# Tuning a minibinder against an Rrf2 family regulator

The target was an Rrf2 family transcriptional regulator from Actinomycetota.

Target sequence: MRISAKAEYAVRAAAELATGGETPMPAEALARAAGVPHRFLEGILTDLRREGLVLSRRGAGGGHLLARPAERVTIADVIRAVEGPLVFVRDERPGEIAYQGAAAILPQVWVALRANVRAVLEQVTLADLAAGHVPGVVADLTSDEDAWRNP

Starting minibinder: PTVRELISELHGVASGESRRIVRQARAAFDVAVRDYSNRAGYATLNFLAELRDRNARDPEVMRVARQLHAALEDYFSNGTNV

Modelled complex:
Amino acid sequence: MRISAKAEYAVRAAAELATGGETPMPAEALARAAGVPHRFLEGILTDLRREGLVLSRRGAGGGHLLARPAERVTIADVIRAVEGPLVFVRDERPGEIAYQGAAAILPQVWVALRANVRAVLEQVTLADLAAGHVPGVVADLTSDEDAWRNP
Amino acid sequence: PTVRELISELHGVASGESRRIVRQARAAFDVAVRDYSNRAGYATLNFLAELRDRNARDPEVMRVARQLHAALEDYFSNGTNV
Repeated sequence: MRISAKAEYAVRAAAELATGGETPMPAEALARAAGVPHRFLEGILTDLRREGLVLSRRGAGGGHLLARPAERVTIADVIRAVEGPLVFVRDERPGEIAYQGAAAILPQVWVALRANVRAVLEQVTLADLAAGHVPGVVADLTSDEDAWRNP
Repeated sequence: PTVRELISELHGVASGESRRIVRQARAAFDVAVRDYSNRAGYATLNFLAELRDRNARDPEVMRVARQLHAALEDYFSNGTNV
């Protein structure tokens, strides 16, 4: 499993918008601050506007800003806005695949996987990112040095 | 170096299944340029991410892959050095 380039870019862009509060950020400044290629940023902003996470203002002093308070927007919300549902197994939702034989418990395993992904990504807000604050669920999961080891 | 030069170098230092992934990245990049396709641009970056995953312990592949990633982001920002 891998977080896509689009999802990563979207989270980076949304986090930079959160640093600006209610001050709109022009697209060029946002691309530089987030390190997101300008070509991809417009499509990302379109998806975020469609899902009600971003507003855009025209004219002098215009640009982009969050449509909701940063403390109420999670990493999960941003990823869903650009990629859709967080977890699929072979184009199926986790609990909707039927298996026979020894694999019969796999739907429950996939549901548990989705629950854990949500337990992390729904607990980290854009406000946390903007403030450099590590939420307790993340700190707990990363407190053991083994969590940082690459297998 | 240009994106296409780095793709060629990456193909040269990669082996096995990783060479096929480099060819997929090249094909996706060609579409991204020809059609101005953001979907193909993302596909290029995603193939490169898969290549880095498979070759994390190969310093030569990783060196070229990092250079290619930077060159791709520069191309998608500025539209030069294909």

All structures and binding outcomes described here were computed, and none was measured.

## Mutant 1: Asn38→Asp and Ala49→Gly

This pair of replacements in the binder's third helix was predicted to be neutral. Asn38 had hydrogen-bonded to both the backbone and the side chain of target Arg39 while resting against target Phe40. Asp38 kept the Phe40 contact and exchanged the hydrogen bonds for a salt bridge to Arg39. Position 49 only grazed target Arg2, as either alanine or glycine.

A tie can hide opposing effects: glycine tends to destabilize helices and might have offset a gain from the charge pair. The starting design remained the incumbent, the best so far and the basis for the next mutant.

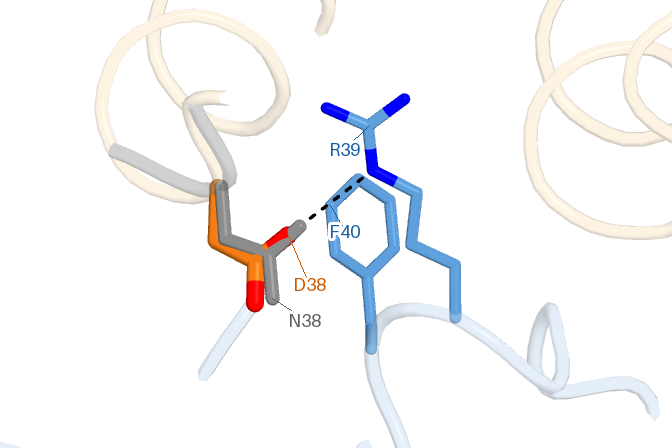
Asn38→Asp beside target Arg39 and Phe40, with the old side chain in gray, the new one in orange and target residues in blue. These views use one predicted model apiece and draw its polar contacts as dashes; only those that persist from model to model count as bonds in the text.

## Mutant 2: Asp53→Glu and Phe76→Tyr

The calculation strongly disfavored this mutant. Asp53, in the binder's third helix, had formed a salt bridge with target Arg2, and Phe76, in the fourth, had nestled against target Pro37, Arg39 and Phe40. The mutant could not be placed reliably on the target, so its contacts were unknown.

Both replacements looked conservative. Still, an extra methylene can misalign a salt bridge, and an added hydroxyl needs room and a polar partner. Either could have been responsible.

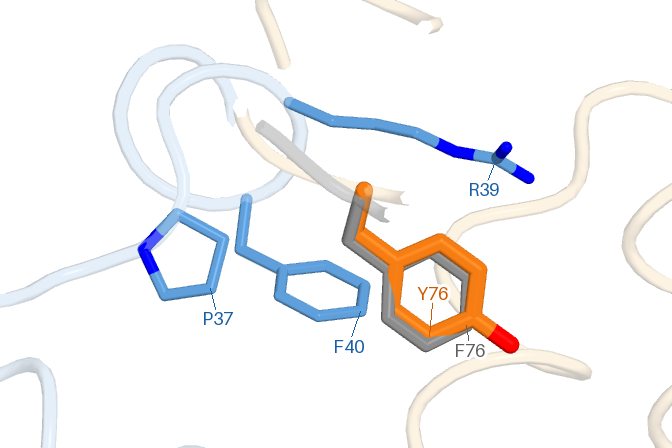
Phe76→Tyr laid onto the incumbent's pose, with target Pro37, Arg39 and Phe40.

## Mutant 3: Tyr36→Arg and Asn46→Asp

Together, these replacements were predicted to be beneficial, and the mutant became the incumbent. Tyr36, in the loop before the binder's third helix, had leaned on target Arg39, whereas Arg36 hardly reached it. Within that helix, Asp46 preserved the hydrogen bond that Asn46 had made to the backbone of target Ala5.

The contacts did not explain the gain. One possibility is that a carboxylate accepted the backbone hydrogen bond better and suited a target surface rich in basic residues, but neither replacement was tested alone.

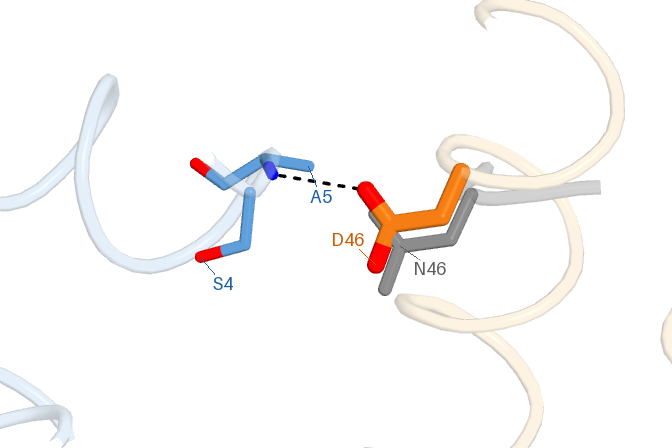
Asn46→Asp next to target Ser4 and Ala5.

## Mutant 4: Ser8→Asp

This replacement came out neutral in the calculation and was not kept. Position 8 lay in the binder's first helix, where neither serine nor aspartate made lasting contact with the target. The added negative charge apparently had no partner to attract.

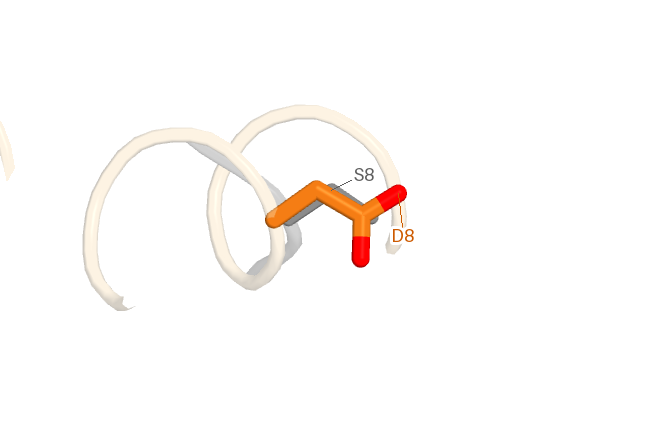
Ser8→Asp, with no target residue close enough to be drawn.

## Mutant 5: Asn38→Gln and Tyr42→Ala

The prediction for these two third-helix replacements was strongly deleterious, and no trustworthy binding pose emerged. In the incumbent, Tyr42 lay against target Ala5, Lys6, Tyr9 and Phe40, a broad patch that alanine's methyl group could scarcely cover. Lengthening Asn38 to glutamine might also have disturbed its hydrogen bonds to target Arg39. Losing the ring was a plausible cause, though the two effects could not be separated.

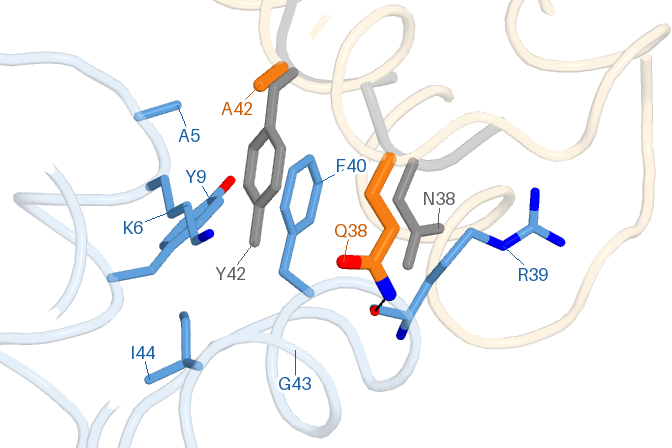
Asn38→Gln and Tyr42→Ala among target residues including Ala5, Lys6, Tyr9, Arg39 and Phe40.

## Mutant 6: Tyr75→Asp

This single replacement in the binder's fourth helix was strongly disfavored by the calculation. Tyr75 had only brushed target Arg39, and Asp75 made no persistent target contact, so direct contacts did not account for so large a loss. The tyrosine may have supported the binder's own fold or positioned its neighbor Phe76, tasks ill suited to a small, charged side chain.

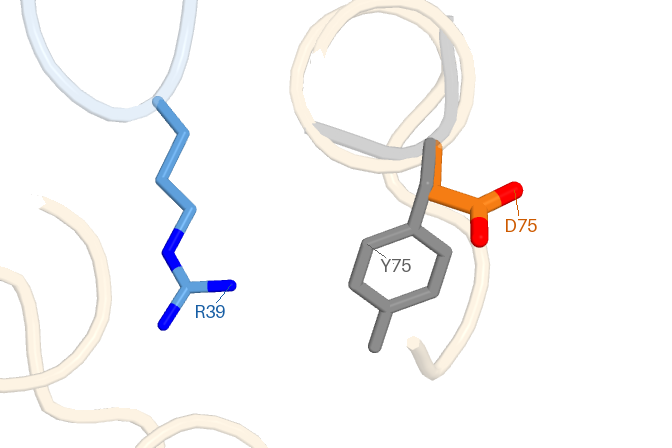
Tyr75→Asp near target Arg39.

## Mutant 7: Asp46→Leu

Leucine at this third-helix position was predicted to be highly deleterious, leaving the binder without a dependable pose. Both asparagine and aspartate had hydrogen-bonded to the backbone of target Ala5. Leucine is similar in shape, but its side chain has no polar atoms. It probably covered a backbone group without satisfying it, which suggested that this site needed a hydrogen-bonding partner.

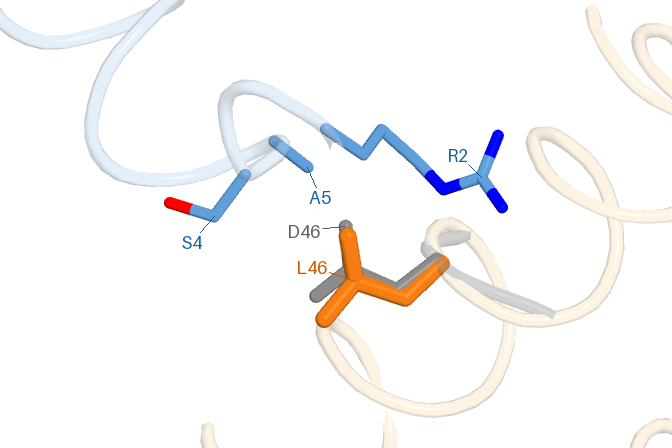
Asp46→Leu laid onto the incumbent's pose, with target Arg2, Ser4 and Ala5.

## Mutant 8: Glu73→Ile

The calculation disfavored this replacement in the binder's fourth helix. Glu73 had hydrogen-bonded to target Tyr9 and sat against target Pro37, while Ile73 made only glancing contact with either. Elsewhere, binder Arg57 lost its hydrogen bond to the backbone of target Pro151.

Glutamate seemed to do two jobs, offering a carbon stem to the proline and a polar tip to the tyrosine. The shorter, branched isoleucine had no such tip.

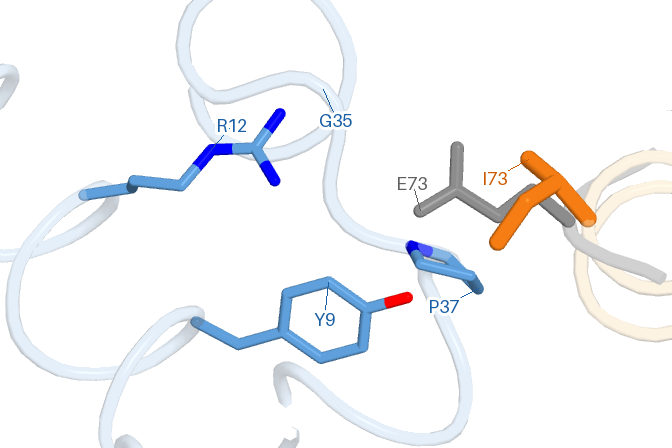
Glu73→Ile with target Tyr9, Arg12, Gly35 and Pro37.

## Mutant 9: Asn38→Asp

On its own, this replacement was favored by the calculation, and Asp38 joined Arg36 and Asp46 in the incumbent. As in mutant 1, a salt bridge took the place of the hydrogen bonds to target Arg39, and the contact with target Phe40 survived. Aspartate likely helped by adding a complementary charge with almost no change in size.

The result hinted that Gly49 had masked a benefit earlier. The incumbent had changed in between, however, so the comparison was imperfect.

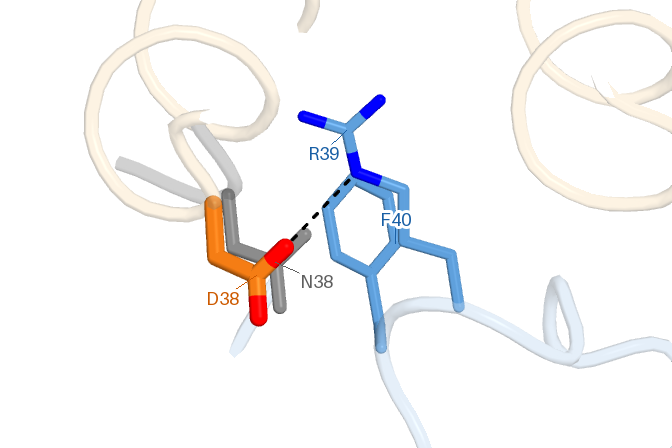
Asn38→Asp facing target Arg39 and Phe40.

## Mutant 10: Ser37→Trp and Asp38→Leu

This combination was predicted to be severely deleterious, and its placement on the target was uncertain. The binder's loop residue Ser37 had made a backbone hydrogen bond to target Arg39, right beside the Asp38 salt bridge. Leucine removed the charge, and the bulky tryptophan may have reshaped the loop. Even a backbone contact can depend on the side chain attached to it.

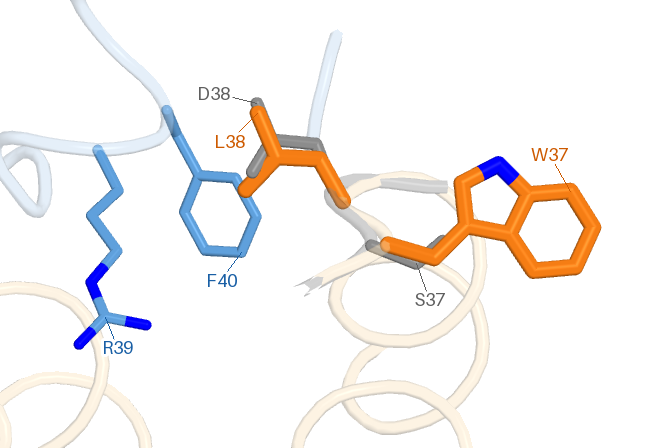
Ser37→Trp and Asp38→Leu with target Arg39 and Phe40.

## Mutant 11: Ala49→Asp and Phe76→Val

The calculation heavily disfavored the pair and found no convincing pose. Valine is much smaller than phenylalanine and less comfortable in a helix, so it probably could not span target Pro37, Arg39 and Phe40 as Phe76 had. Binder Ala49 had lightly touched target Arg2. An aspartate there might have paired with that arginine, but it might equally have crowded the interface.

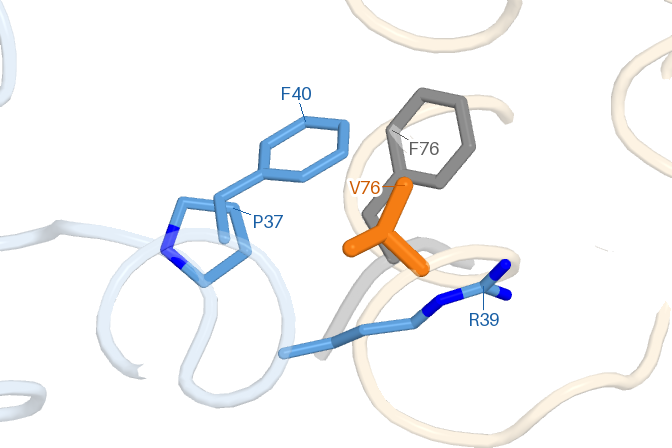
Phe76→Val alongside target Pro37, Arg39 and Phe40.

## Mutant 12: Phe47→Leu and Arg52→Met

These third-helix replacements were predicted to be beneficial, and both passed into the incumbent. Neither position had a steady contact with the target before or after, so the interface offered no direct explanation. Leucine and methionine both suit helices, and one or both may have improved the binder's internal packing around the helix that carried much of its binding surface.

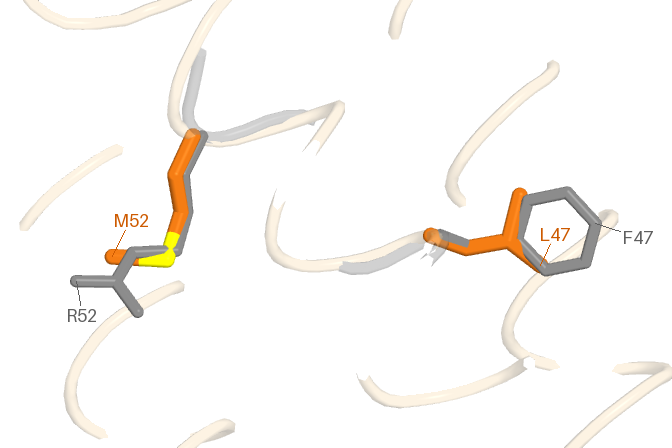
Phe47→Leu and Arg52→Met, with no target residue near enough to be shown.

## Mutant 13: Tyr42→Asp and Glu50→Lys

A strongly deleterious prediction followed these two replacements in the third helix, with no reliable bound arrangement. Aspartate put a small, charged group where the binder's ring had covered target Ala5, Lys6, Tyr9 and Phe40. Glu50 only skimmed target Arg2 in the incumbent, but lysine there could have introduced repulsion. As in mutant 5, the ring at position 42 was removed alongside another replacement, leaving its share of the loss unresolved.

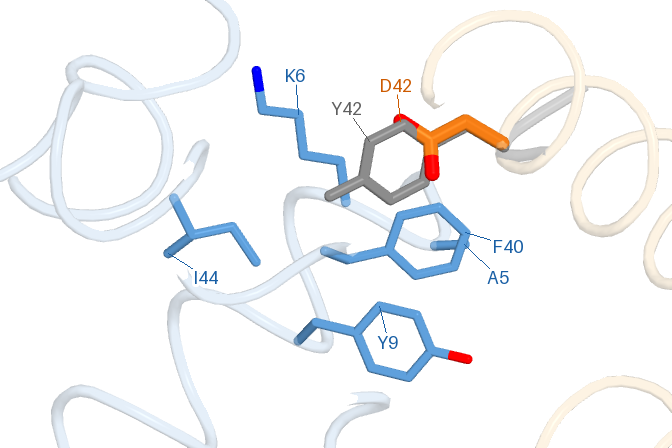
Tyr42→Asp laid onto the incumbent's pose, with target Ala5, Lys6, Tyr9, Phe40 and Ile44.

## Mutant 14: Arg36→Asp and Asp46→Asn

This mutant was disfavored by the calculation. In the binder's loop, Asp36 gained a salt bridge to target Arg39, which Arg36 had hardly touched. Asn46 retained the hydrogen bond to the backbone of target Ala5 but lost the contact Asp46 had with target Ser4.

A new salt bridge thus did not guarantee improvement, perhaps because binder Asp38 already paired with that arginine. Taken with mutant 3, the result was consistent with a preference for aspartate at 46, although position 36 changed both times.

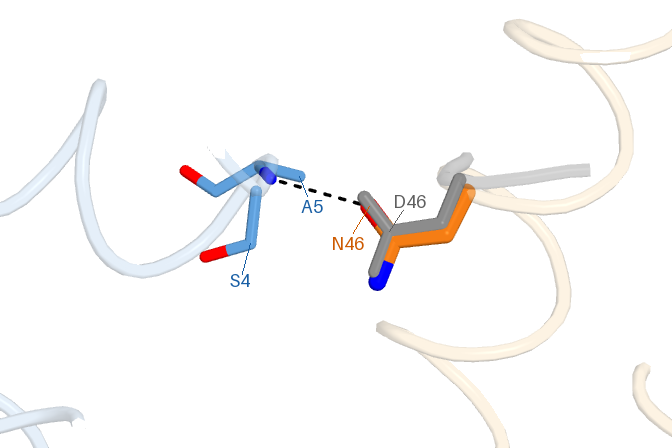
Asp46→Asn next to target Ser4 and Ala5.

## Mutant 15: Glu50→Pro and Phe76→Val

The two replacements were predicted to be highly deleterious, and the mutant could not be positioned with confidence. Proline lacks the backbone amide hydrogen that a helix relies on, so it may have distorted the binder's third helix near target Arg2. Valine again took away the ring that had met target Pro37, Arg39 and Phe40. Either change might have been enough.

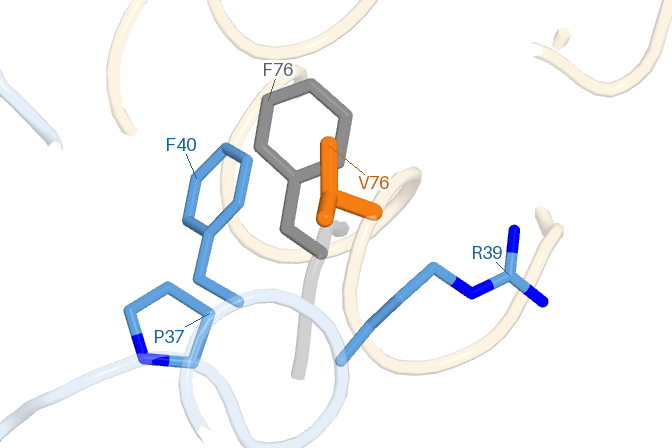
Phe76→Val near target Pro37, Arg39 and Phe40.

## Mutant 16: Glu50→Trp and Phe76→Arg

This pair was sharply disfavored by the calculation, which gave no credible pose. Arginine at binder position 76 would have brought a positive charge beside target Arg39 and onto the nonpolar surfaces of Pro37 and Phe40. Tryptophan at position 50 replaced an acid near target Arg2 with a large ring. Every mutant lacking Phe76 had fared badly, a suggestive pattern even though each carried a second replacement.

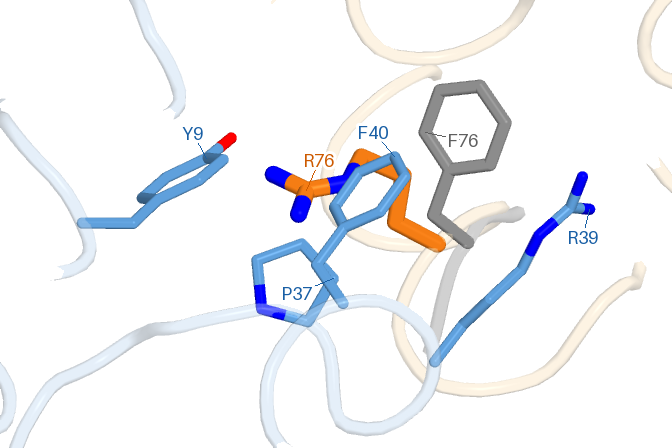
Phe76→Arg laid onto the incumbent's pose, with target Tyr9, Pro37, Arg39 and Phe40.

## Mutant 17: Tyr42→Phe and Asp53→Phe

Placing these two phenylalanines in the third helix was predicted to be strongly deleterious. Phe42 preserved the contacts with target Ala5, Lys6, Tyr9 and Phe40, but Phe53 gave up the salt bridge to target Arg2 and found no steady partner. Farther away, binder Ala32 and Ser37 lost their backbone hydrogen bonds to target Arg39, and binder Glu73 no longer rested on target Pro37.

The missing salt bridge was the more obvious suspect, and the distant losses suggested that the binder had shifted. A role for the Tyr42 hydroxyl could not be excluded.

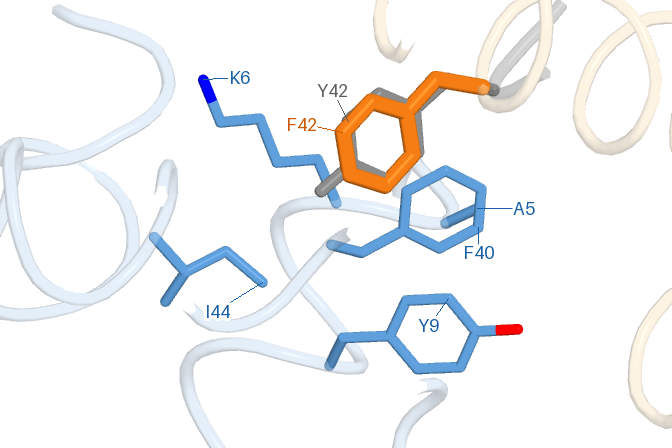
Tyr42→Phe among target Ala5, Lys6, Tyr9, Phe40 and Ile44.

## Mutant 18: Gly41→Ala and Ser77→Asp

The predicted effect was neutral, and the incumbent stayed. In the binder's third helix, Ala41 settled against target Phe40, which glycine had only grazed. In the fourth, Asp77 turned serine's faint contacts into packing against target Pro37 and hydrogen bonds to the backbone and side chain of target His38. Binder Asp38, however, lost its contact with Phe40. That loss, or the cost of stripping water from the new carboxylate, may have cancelled the gains.

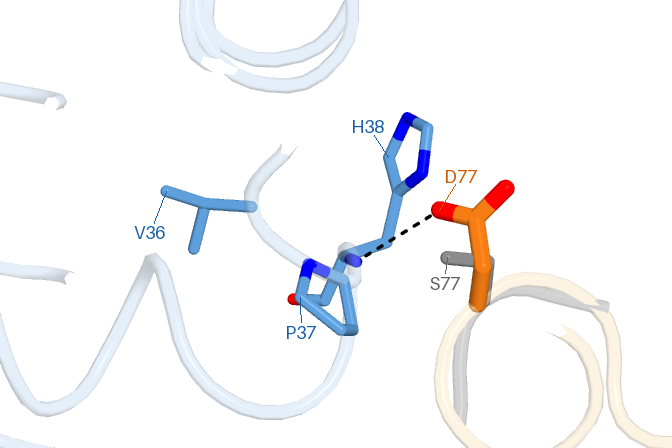
Ser77→Asp with target Val36, Pro37 and His38.

## The final design

The best design was mutant 12, which the calculation strongly favored over the start. It carried Tyr36→Arg, Asn38→Asp, Asn46→Asp, Phe47→Leu and Arg52→Met.

Final sequence: PTVRELISELHGVASGESRRIVRQARAAFDVAVRDRSDRAGYATLDLLAELMDRNARDPEVMRVARQLHAALEDYFSNGTNV

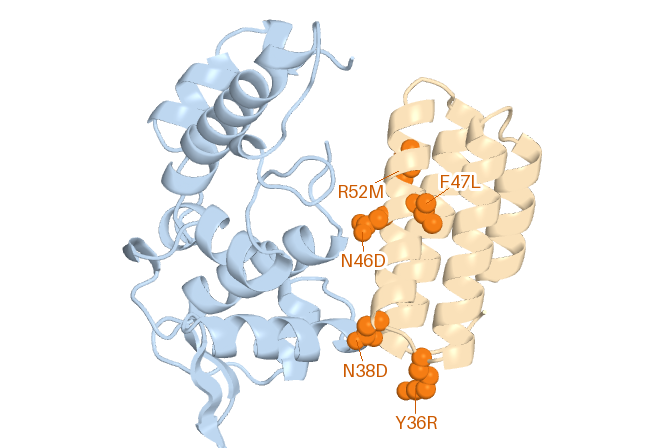
The final complex, with the target in pale blue, the binder in pale orange and side chains that differ from the start as orange spheres.

## What this target wants from a binder

The predictions favored aromatic and nonpolar packing surrounded by well-placed acids. Binder Tyr42 and Leu45 covered target Ala5, Tyr9 and Phe40, with Tyr42 also reaching Lys6, while binder Phe76 covered target Pro37, Arg39 and Phe40. The favored designs all kept these three side chains, although Leu45 was never varied and neither ring was replaced alone.

Among the binder's acids, Asp38 paired with target Arg39 and Asp53 with target Arg2. Asp46 hydrogen-bonded to the backbone of target Ala5, and Glu73 to target Tyr9. Single replacements gave the clearest support for a negative charge at 38 and hydrogen-bonding side chains at 46 and 73. Hydrogen bonds involving backbone atoms completed the modelled interface, linking binder Ala32 and Ser37 to target Arg39, binder Ala49 to target Arg2, and binder Arg57 to target Pro151.

The calculation disfavored mutants that swapped those acids for hydrophobic residues, removed the ring at 42, altered Phe76 or put aspartate in place of Tyr75. Extra acids at 8, 36 and 77 brought no predicted gain in the mutants that carried them, even where they added contacts. Positions without steady target contacts still deserved attention, since Leu47 and Met52 were favored as a pair.